Student: The site's most distinctive feature is an arginine on the target, ringed by acids from the binder. The target is the DUF7673 domain-containing protein from Pseudomonadota, and the binder is a nanobody. Here are both sequences, numbered sequentially along each chain, not by an antibody scheme.

Target: MSLIPDHGGELEGMRRRKSESTAKGGKAFLRLLSLAEAGDSGQHHTVARFIASTYKGQDFPYDLYNLRLVDVAIGDDMLTRLDALRWAQVDLHTLVTDGDQRIRAVLTRWDI

Starting binder: EVQLVESGGGLVQAGGSLRLSCVASGIISDNDPLAWYRQPPGNERDWVATIISDLTGYADSVKGRFTVSRDNAKNTLYLQMNSLEPEDTATYYCWDTIDKIWGQGTLVTVSS

The predicted pose of the binder on its target:
């Protein structure tokens, strides 16, 4: 039994967790962004407001009860995006080409 | 901790092409968010491109001319630079978003 902690295994495990969460969050973000760009319903407006809050949270606070107002698959993507957000590993707009411009267009489209 | 070593920089005429490589000392997975930045002489580091899984993003100034890719079997990140312009002159850095580690950089000089 080792009396010295094995930080190598723990650090590798945490790296894998952060990487997987970030990759899933990026894909979830892209799905949510596409919905807000194309959709025309109240739940797509709710998605657009979620996108705004993860882009500039101080300017766009979000009511977490809105998770009850969207389809399960959309809510799952919101939770996946939030899991990635807590790691602060990648700026949202760098995940896709023109990401900042696409987000700003969504905000304009929905008058947010 | 991942260590990153860039290579492939050099002197090239405007309109030319170069491929930069960034070799990682640790295992890189498809989920690892990796990026290229560049620092023009006397200026700040500017984001160039990001890759995570099958998602890629590019700065407006390089879009359509540069392609980021990776070969996980070789633990290597690539930047294919085509149609180079004198304004592309910079030291190019590889960035590991998870561990927040920079490589040492490779100089690219584009002459008129």

Which arginine is it, and what surrounds it?

Tutor: It is the target's R15. In the starting design, the binder's D32 in CDR1 and D96 and D99 in CDR3 all form salt bridges with it, while I98 packs against it and the neighbouring K18. Elsewhere, the binder's D54 and S53 in CDR2 reach the target's K27, and W47, I52 and L55 cover greasier ground. Nobody has tested any of this at the bench: the structures and the outcomes alike are computed.

Student: The first trial makes two substitutions, N31E in CDR1 and I98R in CDR3. How does the pair fare?

Tutor: It is predicted to destabilize the complex severely, so the starting design remains the working design. N31 had packed on the target's S19, E20 and A23, and I98 on R15, K18 and Q89. With both changed, the model no longer settles on a dependable placement, so there are no new contacts to read. A likely reason is like charge: E31 would sit near the target's E20, and R98 near R15 and K18. The trial can't divide the blame.

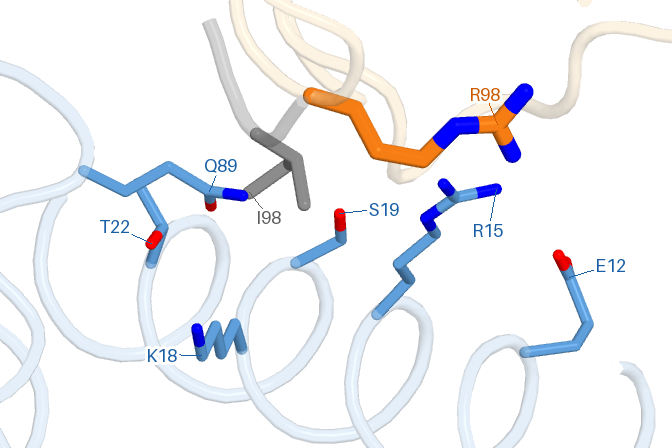
I98R, with the old side chain in gray, the new one in orange and target residues including R15, K18 and Q89 in blue. Dashes in these pictures mark polar contacts in a single prediction; some don't hold up in repeat predictions, and the text doesn't count them.

Student: Next come T50S in CDR2 and T97V in CDR3, again together.

Tutor: This pair is expected to enhance affinity, and both substitutions are carried forward. T50 had only grazed the target's T94, whereas S50 packs on L95. T97 had packed on Q89 and V90; V97 packs on V90 and L95. The binder's W47 also moves from T94 to L95. Valine's greasier side chain probably suits V90 and L95 better than threonine's, though the gain belongs to the pair.

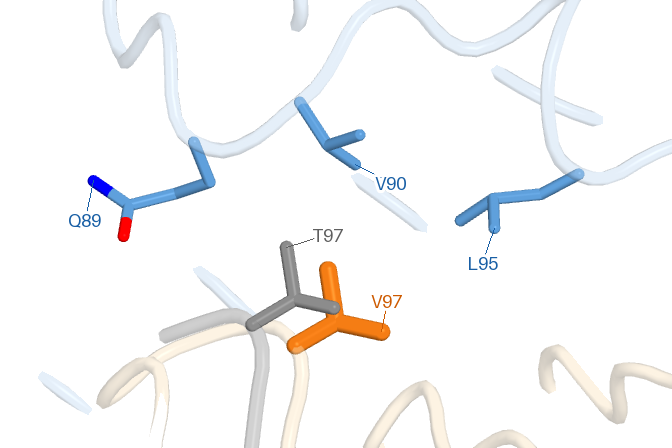
T97V beside the target's Q89, V90 and L95.

Student: S53G, also in CDR2, removes a side chain altogether. What happens?

Tutor: The complex is predicted to be stabilized again, and G53 joins the working design. S53 was by now making only slight contact with the target's A23 and K27, so little is given up there. Over in CDR1, I27 now packs on the target's L11 and E12, and S29 on R16, while N31 lets go of S19, E20 and A23. Perhaps having no side chain at 53 lets the binder settle differently, but the contacts don't prove it.

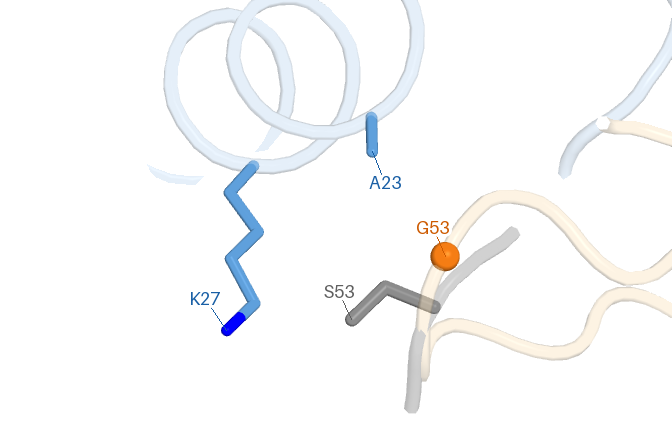
S53G near the target's A23 and K27.

Student: The next trial returns to CDR3 with I98N and K100D.

Tutor: Together they are expected to reduce affinity, so neither is kept. I98 had packed on the target's R15 and K18. N98 loses that packing, and its backbone hydrogen-bonds to Q89 instead. K100 had hardly met Q89, and D100 has no steady contact. Swapping a greasy side chain for a small polar one is a plausible cause, but K100D may contribute too.

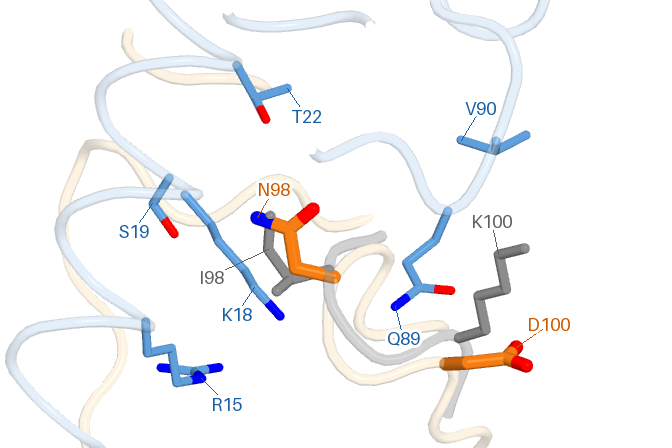
I98N and K100D, with target residues including R15, K18 and Q89.

Student: What about two conservative substitutions, I28L in CDR1 and I52M in CDR2?

Tutor: Predicted stability is essentially unchanged, and the working design stays as it was. I28 had only brushed the target's E12 and R15, and L28 still brushes R15. I52 had packed on T22 and L95; M52 keeps L95 and trades T22 for A23. All four side chains are greasy and similar in size, which may be why the swap is tolerated.

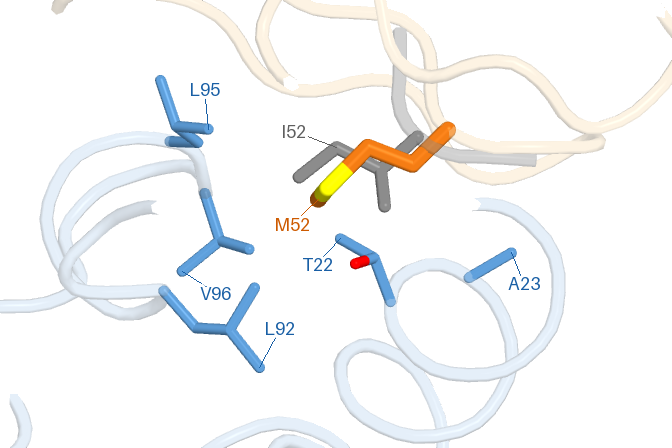
I52M among target residues including T22, A23 and L95.

Student: The following trial puts leucine at two positions: I27L in CDR1 and G53L in CDR2.

Tutor: A large loss of affinity is expected, and both are dropped. I27 had packed on the target's L11 and E12. L27 keeps E12 and gains a backbone hydrogen bond to R15, but loses L11. L53 is bulkier than glycine yet only skims A23 and K27. That bulk may be awkward here, though the trial doesn't separate it from the change at 27.

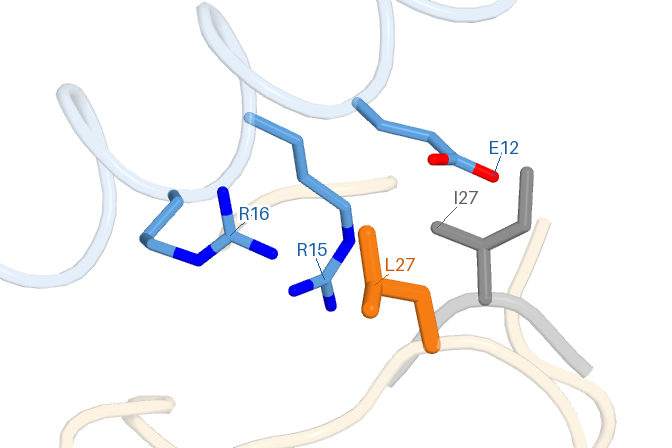
I27L near the target's E12, R15 and R16, with the old binder laid onto the new pose.

Student: S29D in CDR1 and G53P in CDR2 come next. Does an acid near the target's arginines help?

Tutor: Not in this company: the pair is predicted to destabilize the complex by a wide margin, and it is rejected. S29 had packed on the target's R16, and D29 does form a salt bridge with it. P53 packs on A23, which G53 had barely met. Meanwhile I27 loses L11, P33 loses S19 and I52 loses T22. Those lost contacts may outweigh the new ones, but neither substitution can be blamed alone.

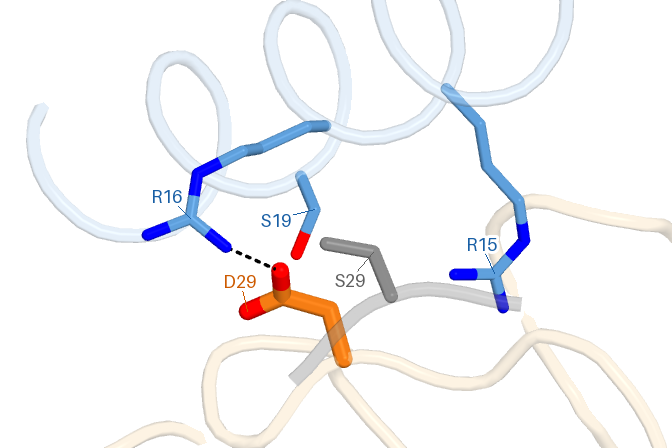
S29D beside the target's R15, R16 and S19.

Student: D99N is a single substitution in CDR3, so it should be easier to read.

Tutor: It is expected to reduce affinity, and D99 stays. D99 had formed a salt bridge with the target's R15, whereas N99 only grazes that residue. Asparagine is close to aspartate in size but carries no charge, so the lost charge pairing is the natural explanation. N31 does regain S19, E20 and A23, while I27 and S29 lose their packing.

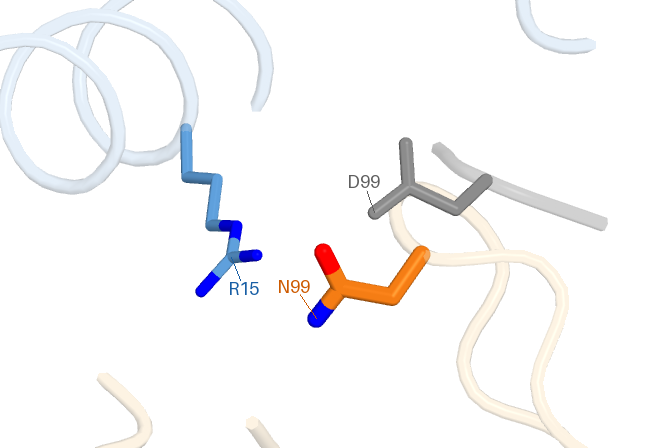
D99N facing the target's R15.

Student: Then D32E in CDR1 is paired with V97T in CDR3. The first keeps the charge, and the second restores the starting residue.

Tutor: The two together are predicted to destabilize the complex, so D32 and V97 remain. D32 had both a salt bridge with the target's R15 and a hydrogen bond to S19; E32 keeps only the salt bridge. V97 had packed on V90 and L95, which T97 merely touches. Both changes look like losses, the second probably because threonine is more polar, but their shares are unknown.

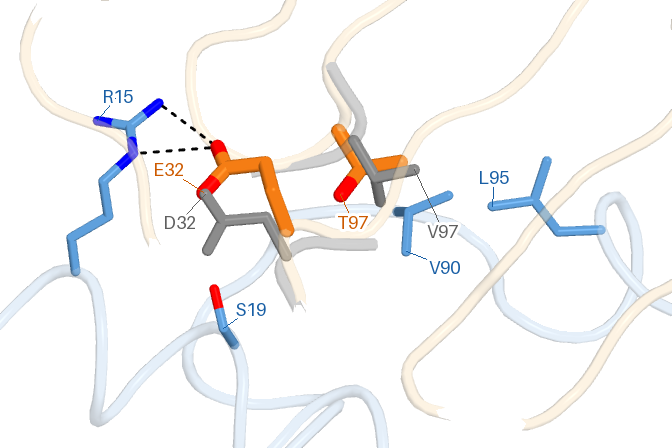
D32E and V97T, with the target's R15, S19, V90 and L95.

Student: I98E is tried alone. With R15 and K18 nearby on the target, could an acid work?

Tutor: It is expected to reduce affinity greatly, and I98 is retained. I98 had packed on both R15 and K18. E98 still packs on K18 and gains a hydrogen bond to T22, but its packing on R15 is gone. The likely lesson is that nearby positive charge doesn't make up for losing a greasy side chain here.

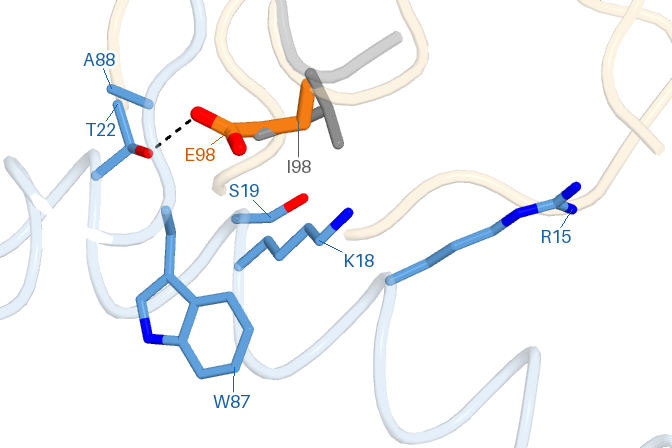
I98E among target residues including R15, K18 and T22.

Student: D54Y swaps an acid in CDR2 for a large aromatic.

Tutor: The complex is predicted to be strongly destabilized, and D54 is kept. D54 had formed a salt bridge with the target's K27. Y54 packs on that same lysine but has no negative charge to pair with it, which probably explains much of the loss. I27 and S29 also lose their packing on L11, E12 and R16.

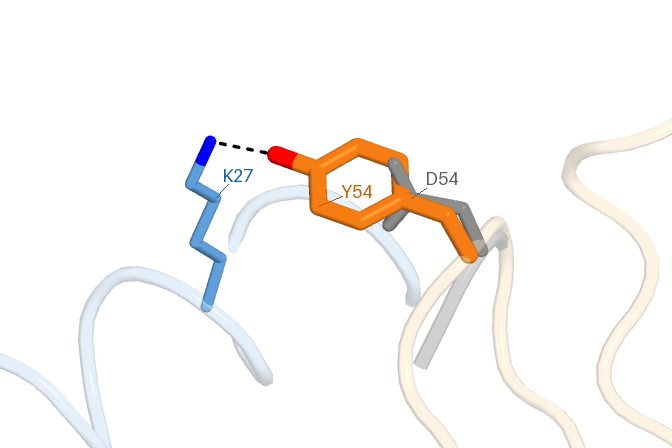
D54Y at the target's K27.

Student: S29V puts a greasy side chain in CDR1.

Tutor: Hardly any change in affinity is expected, and S29 stays in the working design. S29 and V29 both pack on the target's R16. Elsewhere I27 loses E12 and I52 gains A23. Since the contact at 29 survives, a neutral result is unsurprising.

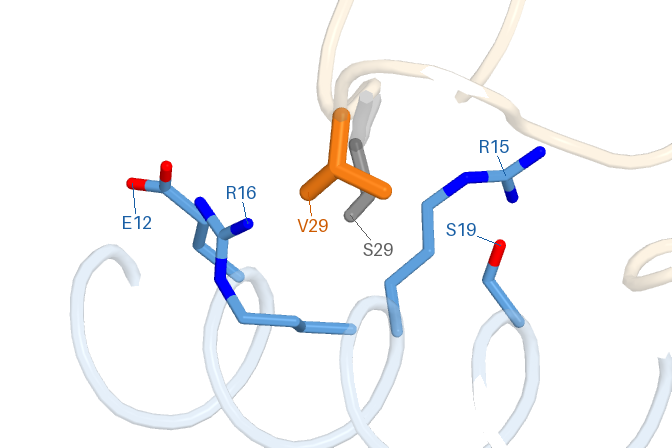
S29V near target residues including E12, R15 and R16.

Student: I28D in CDR1 and L55N in CDR2 both bring in polar side chains.

Tutor: As a pair they are expected to reduce affinity sharply, and neither goes forward. I28 had only skimmed the target's E12 and R15; D28 gains a salt bridge with R16 and a backbone hydrogen bond to R15. L55 had packed on G26, K27 and L30, and N55 keeps only L30. Losing greasy cover at 55 is a plausible cause, but I28D could share it.

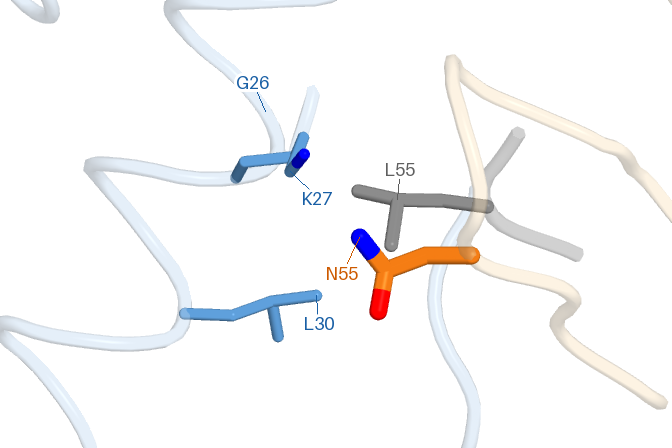
L55N over the target's G26, K27 and L30.

Student: T56A trims a side chain in CDR2.

Tutor: Predicted stability stays about level, and T56 is left in place. Both T56 and A56 make only marginal contact with the target's T97, and no other contact shifts. The side chain seems to do little here.

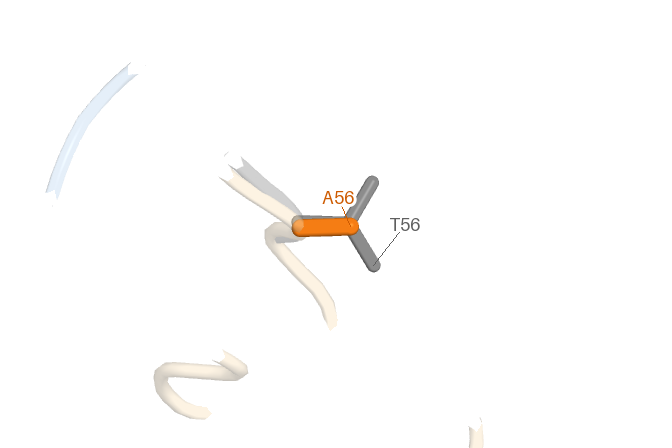
T56A, with no target residue close enough to be drawn.

Student: G53S, which restores the starting serine, is then joined by T56S.

Tutor: The pair is expected to reduce affinity, so G53 and T56 stay. S53 only brushes the target's A23 and K27, and S56, like T56, only brushes T97. I27 loses L11, S29 loses R16 and L55 loses G26. The result agrees with the earlier gain from S53G, though T56S was never tried alone.

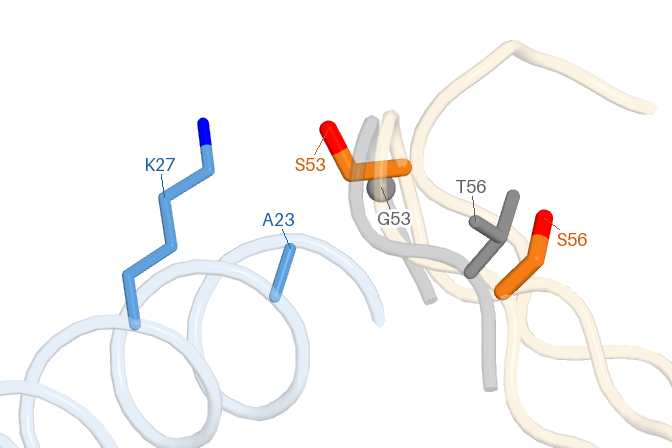
G53S and T56S, with the target's A23 and K27.

Student: Two neighbours in CDR3 change next: V97W and I98Q.

Tutor: They are predicted to destabilize the complex badly, and both are discarded. W97 still packs on the target's V90 and L95, as V97 did. Q98 keeps its packing on R15 and gains hydrogen bonds to S19, Q89 and the backbone of R15, but loses K18. Tryptophan's bulk or glutamine's polarity may be at fault; the pair can't say which.

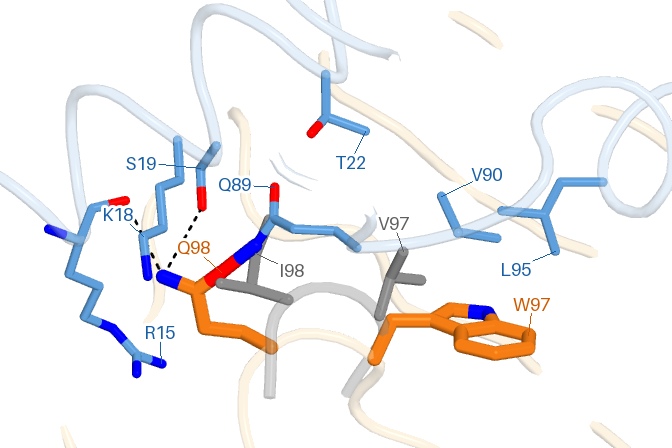
I98Q and V97W among target residues including R15, K18, V90 and L95.

Student: And D96E with I98Y, still in CDR3?

Tutor: Affinity is expected to fall, and the working design stands. E96 keeps D96's salt bridge with the target's R15. Y98 packs on R15 and K18, as I98 did, and adds S19, along with hydrogen bonds to T22 and the backbone of K18. Elsewhere D32 loses its hydrogen bond to S19, and V97 its packing on L95. The contacts at the changed positions don't explain the drop.

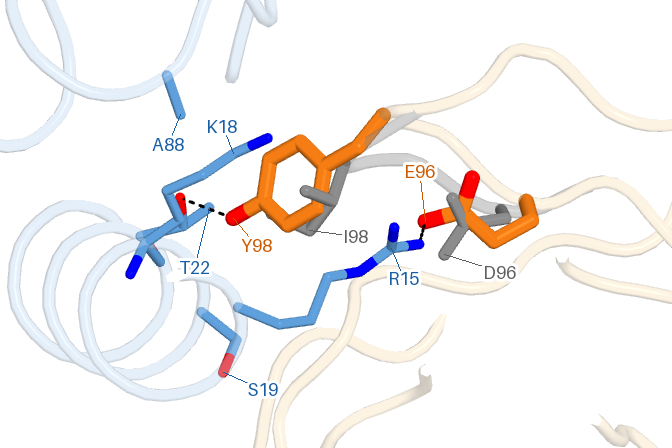
I98Y and D96E, with target residues including R15, K18, S19 and T22.

Student: Which design comes out on top, then?

Tutor: The one carrying T50S, T97V and S53G. It is expected to bind much more strongly than the starting design.

Best design: EVQLVESGGGLVQAGGSLRLSCVASGIISDNDPLAWYRQPPGNERDWVASIIGDLTGYADSVKGRFTVSRDNAKNTLYLQMNSLEPEDTATYYCWDVIDKIWGQGTLVTVSS

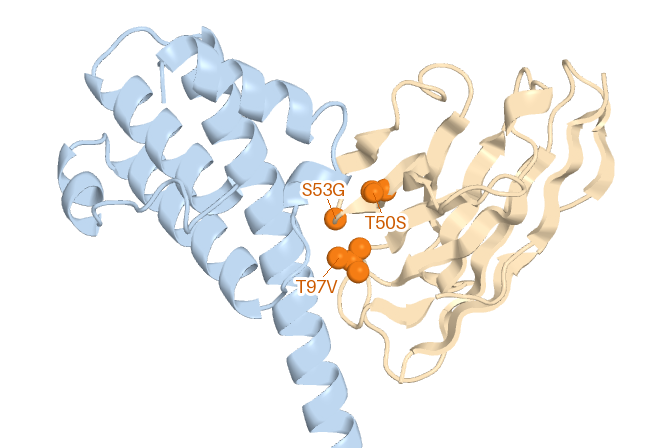
The whole final complex, target in pale blue and binder in pale orange, with the side chains that differ from the start as orange spheres.

Student: What does this target want from a binder?

Tutor: The predictions favor acids facing its basic residues. Keep aspartate at 99 for the target's R15 and at 54 for K27, since D99N and D54Y each did harm alone. D32 and D96 also pair with R15, but their glutamate versions were tried only alongside other substitutions, so the preference for aspartate there is tentative.

Between those charges, the predictions favor greasy side chains. Isoleucine at 98 is the firmest case: I98E failed alone, and every other replacement failed in company, even tyrosine, which kept the packing. Valine at 97, against V90 and L95, and leucine at 55, over G26, K27 and L30, look sensible but rest on paired trials.

At 53, glycine is favored. S53G helped by itself, and serine, leucine and proline all came with losses, though each had a partner. Serine at 50 arrived with T97V, so its own value is unknown. Position 29 tolerates valine and 56 tolerates alanine, so neither looks like a strong lever.

Above all, avoid counting a new polar contact as a gain in itself. I98E picked up a hydrogen bond and still fared far worse, and the trials with S29D and I28D each gained a salt bridge to R16 without being rescued by it.